The starting design is a 113-residue nanobody directed at a bacterial HEPN domain-containing protein. All structures and binding changes described here are predictions of a computational model, not observations.

Target: MKHDAAVGNALVLYRLESAGEKLTAAKDLLENKHYKDSVSRSYYAIFTAARALLATRQLDSSKHSGVISLFNQHFVKNGFICKDASKWLERAKLYREQADYGDFYIVSREEAEAQIKSATQFIEEVEKAIEKTK

Starting nanobody: DVQLVESGGGLVQPGGSLRLSCAASESIFRNSIMAWYRQGPGEQRELVAVIVSPRLIFYADSVKGRFTISRDNAKNMVYLLMSNLRPEDTAVYYCNRFLKQPWGQGTQVTVSS

This is the structural model for those sequences.
């Protein structure tokens, strides 16, 4: 309520916390050899962090593609966040789609590890970008 | 068991300084956004400061420029350096993961002449 607004944009903070929780879940799933689920969690960590950055400009979309389009349009194309962030987001989306909907699709440990690394880097870049909006 | 131990409170005169400390288990600090909250007499608990990362820190407007939050992940510690204290800063101060339970016992800060 009012105390969340007193420390800045509460939605930004909530989404950053949620992204961190999803990254932790991805790491736990990797450790327990649930690689498909780990990749899915890494995507949602990245996606939720992207929504945290969008919240700094009161932008949102109910669709995944809308979130990605707004992120690229408002932050990547103008150089506000590095172009690698766009690559990580698009790649994570593709891996999540394959993991969630690909019949007989097998996710390797190496792929799950790579997505955790990408999500970690993405969240770090989002945090830097949010700092610049302050 | 998630234990949060706040310390460093006390009685201080207006304009004084205190440094609060928060110790918690390693599992709490490694993957969590940490925050300090406070609850004054008859008031709801309010967020005072949030540390997302060393580069991304948020403060309530009422404490900006006077309070500094920091963390030492190697020691599993969060700190709140409070300067230029005012009577309205009187409260029980709690540290916790951002938007999580349970709460520790807190540490009382009383600013009075």
């Amino acid at each position: 309520m009012k105390h969340d607004a007193a420390v800045g944009n509460a939605l930004v903070l909530y989404r950053l916390e949620s992204a961190g929780e999803k990254l932790t879940a991805a790491k736990d799933l990797l450790e327990n050899k649930h690689y498909k689920d780990s990749v899915s969690r890494s995507y949602y960590a990245i996606f939720t962090a992207a929504r945290a950055l969008l919240a700094t400009r009161q932008l949102d979309s109910s669709k995944h593609s809308g979130v990605i389009s707004l992120f690229n349009q408002h932050f990547v194309k103008n150089g506000f966040i590095c172009k690698d962030a766009s690559k990580w987001l698009e790649r994570a989306k593709l891996y999540r789609e394959q993991a969630d909907y690909g019949d007989f699709y097998i996710v390797s440990r190496e792929e799950a590890e790579a997505q955790i690394k990408s999500a970690t880097q993405f969240i770090e870049e989002v945090e830097k970008a949010i700092e610049k909006t302050k | 068991d998630v234990q949060l131990v706040e310390s460093g409170g006390g009685l201080v005169q207006p304009g004084g300084s205190l440094r609060l400390s928060c110790a918690a288990s390693e599992s709490i600090f490694r993957n969590s956004i940490m925050a300090w909250y406070r609850q004054g007499p008859g008031e709801q608990r309010e967020l005072v400061a949030v540390i997302v990362s060393p580069r991304l820190i948020f403060y309530a407007d009422s404490v900006k420029g006077r309070f500094t939050i920091s963390r030492d992940n190697a020691k599993n510690m969060v700190y709140l350096l409070m300067s230029n204290l005012r009577p309205e800063d009187t409260a029980v101060y709690y540290c916790n993961r951002f938007l999580k339970q349970p709460w520790g016992q807190g540490t009382q800060v009383t600013v009075s002449s």

Residues are numbered sequentially along each chain, without an antibody numbering scheme. The nanobody sits against a largely helical surface. Its CDR1 residue I33 packs on target L16 and E17, while CDR2 spans target L13, L16 and the stretch from E127 to K134. CDR3 meets target L13, Y14, E17 and E21, and the framework touches A6 and V7. Each swap alters the nanobody, and each variant is built on and compared with the current lead.

## Variant 1: I33V

In CDR1, I33 rests on target L16 and E17. If I33V is introduced, binding is predicted to improve. Valine keeps that packing and adds a backbone hydrogen bond to E17. Binder R97 and K100 now pack on E17 and N31 on target G20, although L99 loosens from target Y14. The shorter side chain probably lets the loops settle closer. This becomes the current lead.

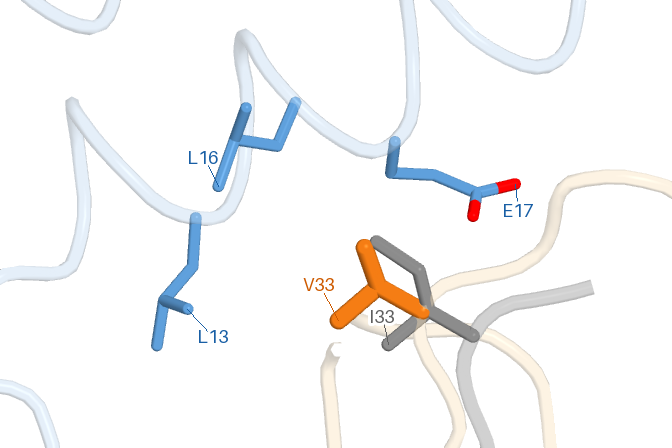
I33V beside target L13, L16 and E17, with the old side chain gray, the new one orange and target residues blue. In every panel, a dashed line is a polar contact in that particular model; a bond that most other predictions lack is treated as absent in the text.

## Variant 2: R30N+S32Y+F58K

In CDR1, R30 pairs with target D28 near the like-charged K27, and S32 grazes E17. In CDR2, F58 packs on target N9, L13 and K134. Predicted engagement of the target wanes. N30 has no stable partner, Y32 meets target T24, K58 trades the ring's contacts for target V7, and V33 loses its hydrogen bond. These losses could all contribute, and the lead stands.

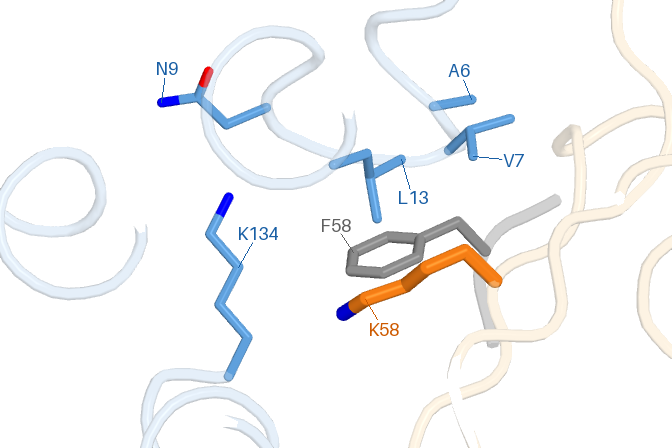
F58K with target V7, N9, L13 and K134.

## Variant 3: R97I

R97 in CDR3 packs on target E17 and forms a salt bridge with E21. As a result of R97I, predicted affinity decreases sharply, and the swap is dropped. The model cannot place this variant reliably. Isoleucine lacks arginine's reach and charge, which likely suit these glutamates.

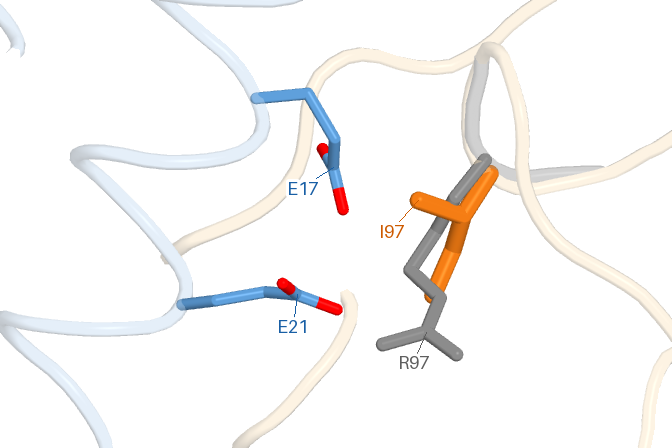
R97I, laid onto the earlier pose, with target E17 and E21.

## Variant 4: F58H

The F58 ring lies against target N9, L13 and K134. F58H is likely a major setback for predicted binding and is not kept. Histidine only brushes N9 and L13, and binder L56 loses target E127, though L99 regains Y14. A smaller, more polar ring apparently covers this patch poorly.

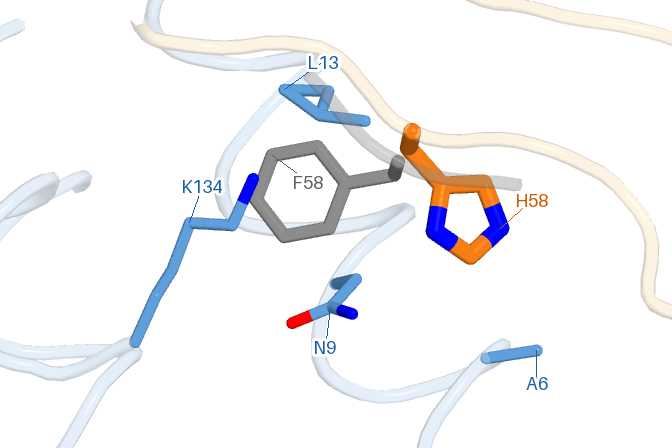
F58H with target N9, L13 and K134.

## Variant 5: F58I

This swap replaces the same ring on target N9, L13 and K134. Adding F58I should make modelled binding weaker, so F58 stays. Isoleucine retains only L13, and L56 again leaves E127. New packing by binder R30 on target K27, and L99 on M1 and Y14, does not compensate. Hydrophobicity seems to need phenylalanine's breadth as well.

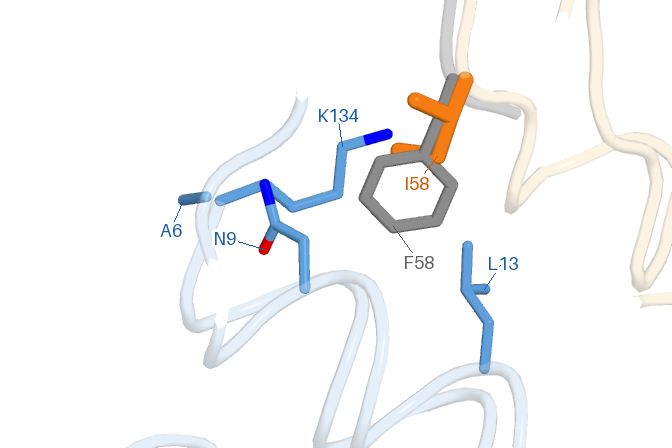
F58I with target N9, L13 and K134.

## Variant 6: L56Q+F58Y+K100A

In CDR2, L56 packs on target E127, I130 and K134, and F58 on N9, L13 and K134. K100 in CDR3 touches target E17 and pairs with E21. From what the model says, this combination likely diminishes binding greatly, and it is set aside. No dependable pose emerges. Added polarity in CDR2 or the missing charge could be responsible.

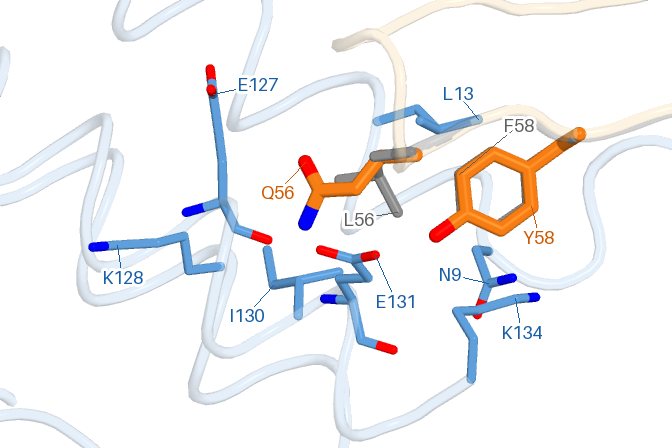
F58Y and L56Q, laid onto the earlier pose, with target L13, E127, I130 and K134.

## Variant 7: R55K

R55 in CDR2 leans on target E131. If R55K is introduced, binding is expected to stay about the same. Lysine, also long and positive, makes the same contact, which may explain the tie. The lead keeps arginine.

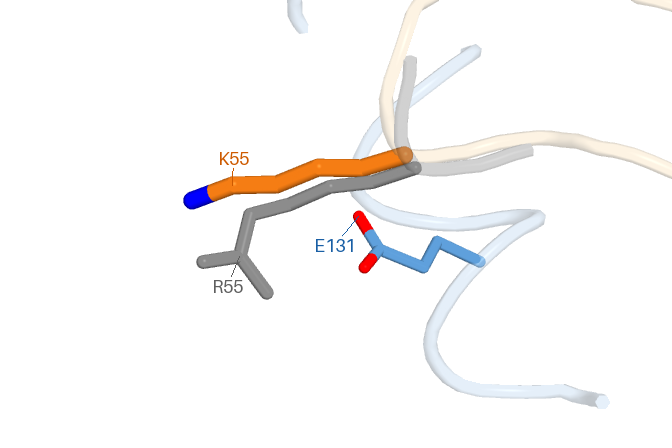
R55K with target E131.

## Variant 8: N31Q+V33K+F58E

N31 in CDR1 packs on target G20 and L23 and hydrogen-bonds to T24. V33 holds target L16 and E17, while F58 covers N9, L13 and K134. Computed engagement falls steeply, and the variant is discarded. Its placement is uncertain. Charges near the target's leucines are plausibly costly, but no swap is isolated.

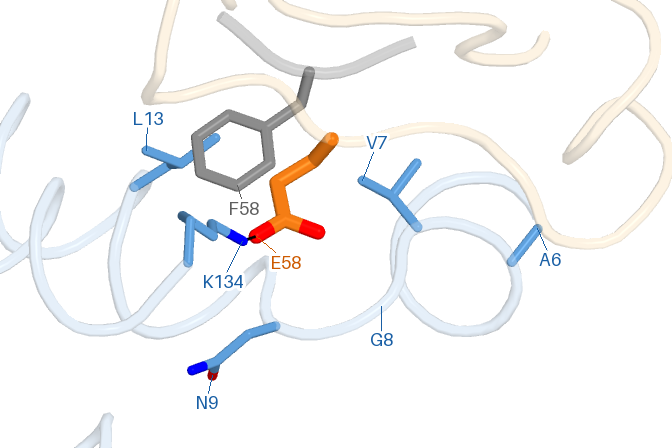
F58E with target N9, L13 and K134.

## Variant 9: R30F+L56N+K100N

R30 and K100 form salt bridges with target D28 and E21, respectively, and L56 rests on E127, I130 and K134. As a result of these swaps, predicted affinity drops markedly, and none is retained. The model finds no convincing pose. Removing the positive charges and the nonpolar leucine may each matter.

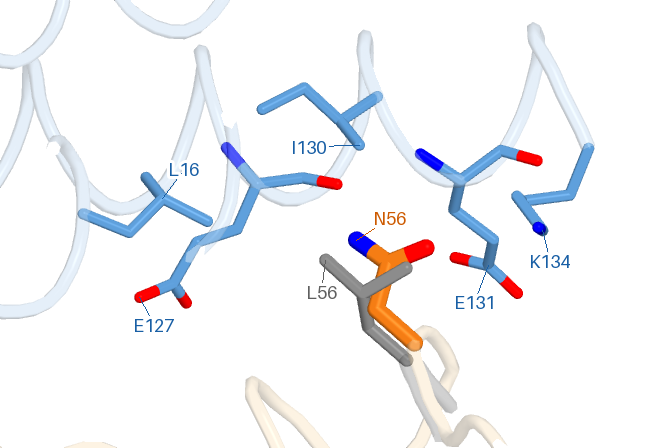
L56N, laid onto the earlier pose, with target E127, I130 and K134.

## Variant 10: L56F

L56 fits against target E127, I130 and K134. L56F is likely a severe setback for modelled binding, so leucine stays. The complex is no longer confidently predicted. Phenylalanine is also nonpolar, suggesting that size and shape matter here.

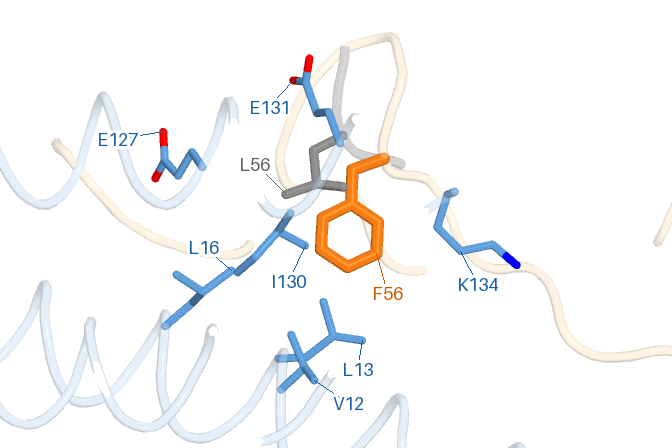
L56F with target L16, E127, I130 and K134.

## Variant 11: N31Q+L56Y+F98Y

N31 contacts target G20, L23 and T24, and L56 contacts E127, I130 and K134. F98 in CDR3 lies on target A10, L13 and Y14. Adding these swaps should make predicted binding much weaker, and the lead is unchanged. No reliable pose results. Given L56F, the ring at 56 is a suspect, though the other swaps cannot be judged separately.

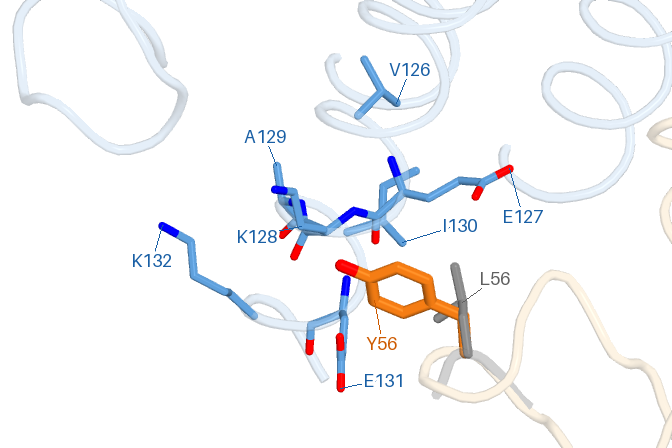
L56Y, laid onto the earlier pose, with target E127, I130 and E131.

## Variant 12: R55G

The R55 side chain packs on target E131. From what the model says, R55G likely has little effect on binding, and it is not adopted. Glycine scarcely reaches E131, implying that arginine contributes little overall.

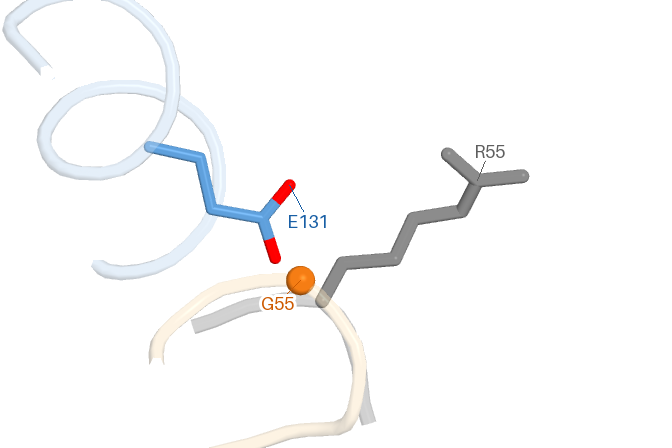
R55G with target E131.

## Variant 13: S32N

S32 in CDR1 makes only glancing contact with target E17. If S32N is introduced, binding is predicted to weaken, so serine remains. Asparagine packs on E17 and binder W103 reaches target M1, but R97 loses its packing on E17. The larger residue may displace a more useful neighbor.

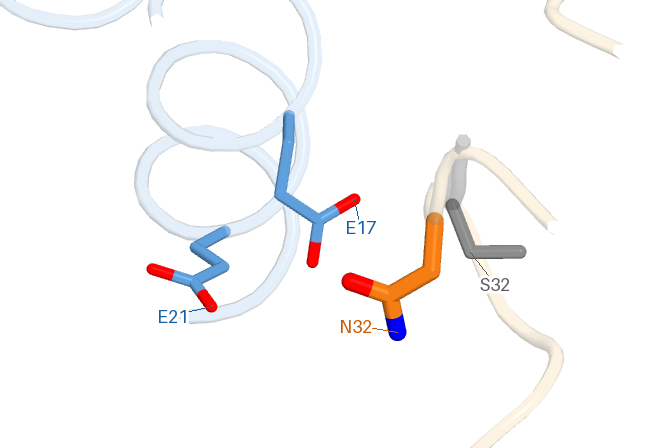
S32N with target E17 and E21.

## Variant 14: R55L

In the current lead, R55 still rests on target E131. Predicted engagement by the R55L variant intensifies, making it the current lead. Leucine packs on target K128, and binder S53 gains a hydrogen bond to target E127. Since glycine removes the charge without benefit, the gain probably involves nonpolar contact with the lysine's hydrocarbon stem.

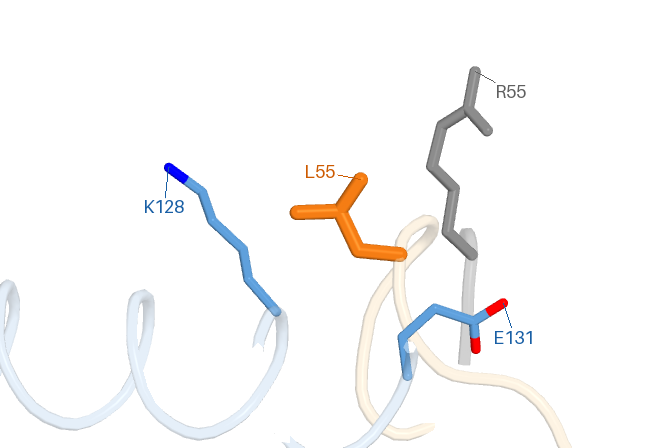
R55L with target K128 and E131.

## Variant 15: F98Y+L99G+Q101E

In CDR3, F98 packs on target A10, L13 and Y14, L99 skims Y14, and Q101 has no lasting contact. As a result of these swaps, predicted affinity increases, and all are carried forward. Y98 keeps L13 and Y14, while G99 and E101 make no consistent contact. The contacts do not explain the gain, and no single swap can be credited.

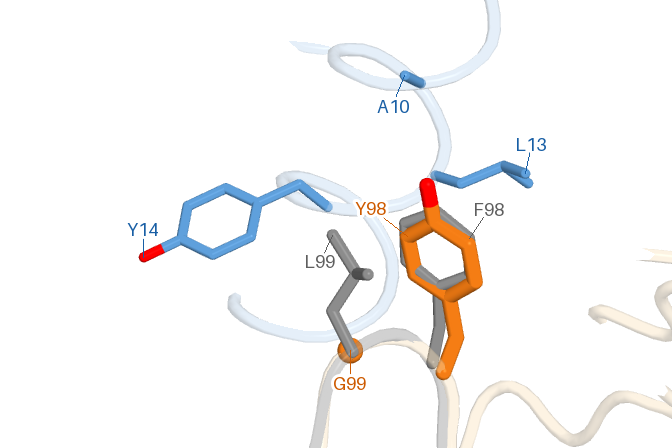
F98Y and L99G with target A10, L13 and Y14.

## Variant 16: R30Q+I57Y+R97K

R30 pairs with target D28, the backbone of I57 in CDR2 hydrogen-bonds to K134, and R97 now bridges E17 and E21. This combination is likely a large setback for computed binding and is rejected. Y57 and K97 preserve their predecessors' contacts, but Q30 exchanges the salt bridge for packing and a hydrogen bond with target T24. S53 also loses E127. These losses may contribute, though the cause is unresolved.

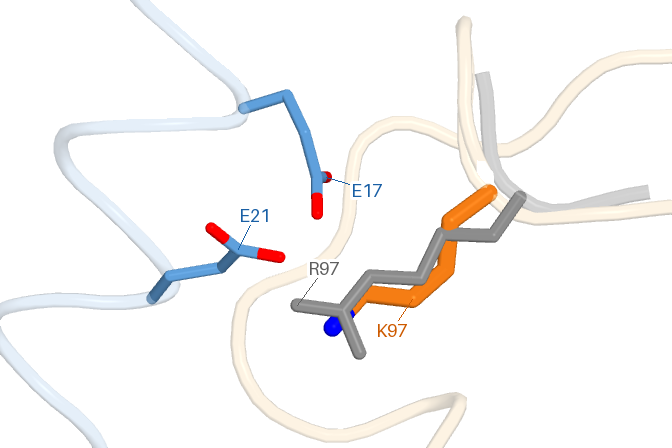
R97K with target E17 and E21.

## The final design

The best design is variant 15, carrying I33V+R55L+F98Y+L99G+Q101E. It is predicted to bind far better than the start, with a confidently modelled interface.

Final nanobody: DVQLVESGGGLVQPGGSLRLSCAASESIFRNSVMAWYRQGPGEQRELVAVIVSPLLIFYADSVKGRFTISRDNAKNMVYLLMSNLRPEDTAVYYCNRYGKEPWGQGTQVTVSS

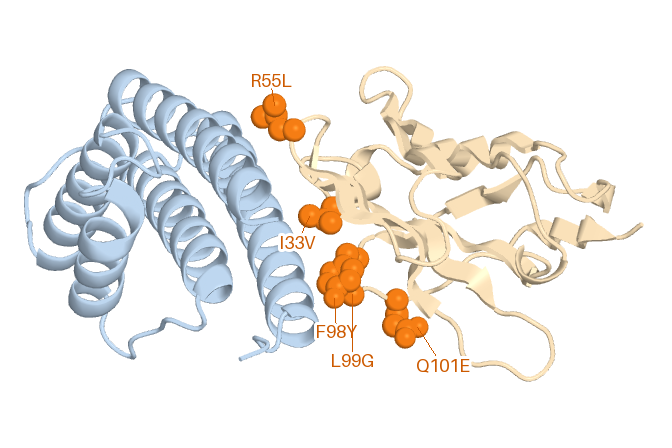
The final complex, with the target pale blue, the binder pale orange and side chains that differ from the start as orange spheres.

For this target, the predictions favor closely fitted nonpolar packing flanked by charge pairs. They favor compact valine at binder position 33 against target L16 and E17, leucine at 55 against K128, leucine at 56 against I130, and phenylalanine at 58 across L13 and K134. An aromatic residue at 98 covers target L13 and Y14.

Binder R97 supplies positive charge to target E17 and E21. K100 pairs with E21 and R30 with D28, although neither is swapped alone. Hydrogen bonds from binder N31, V33, S53 and I57 complete the interface.

The predictions argue against a ring at 56, a smaller or more polar residue at 58, a larger one at 32, and an uncharged one at 97.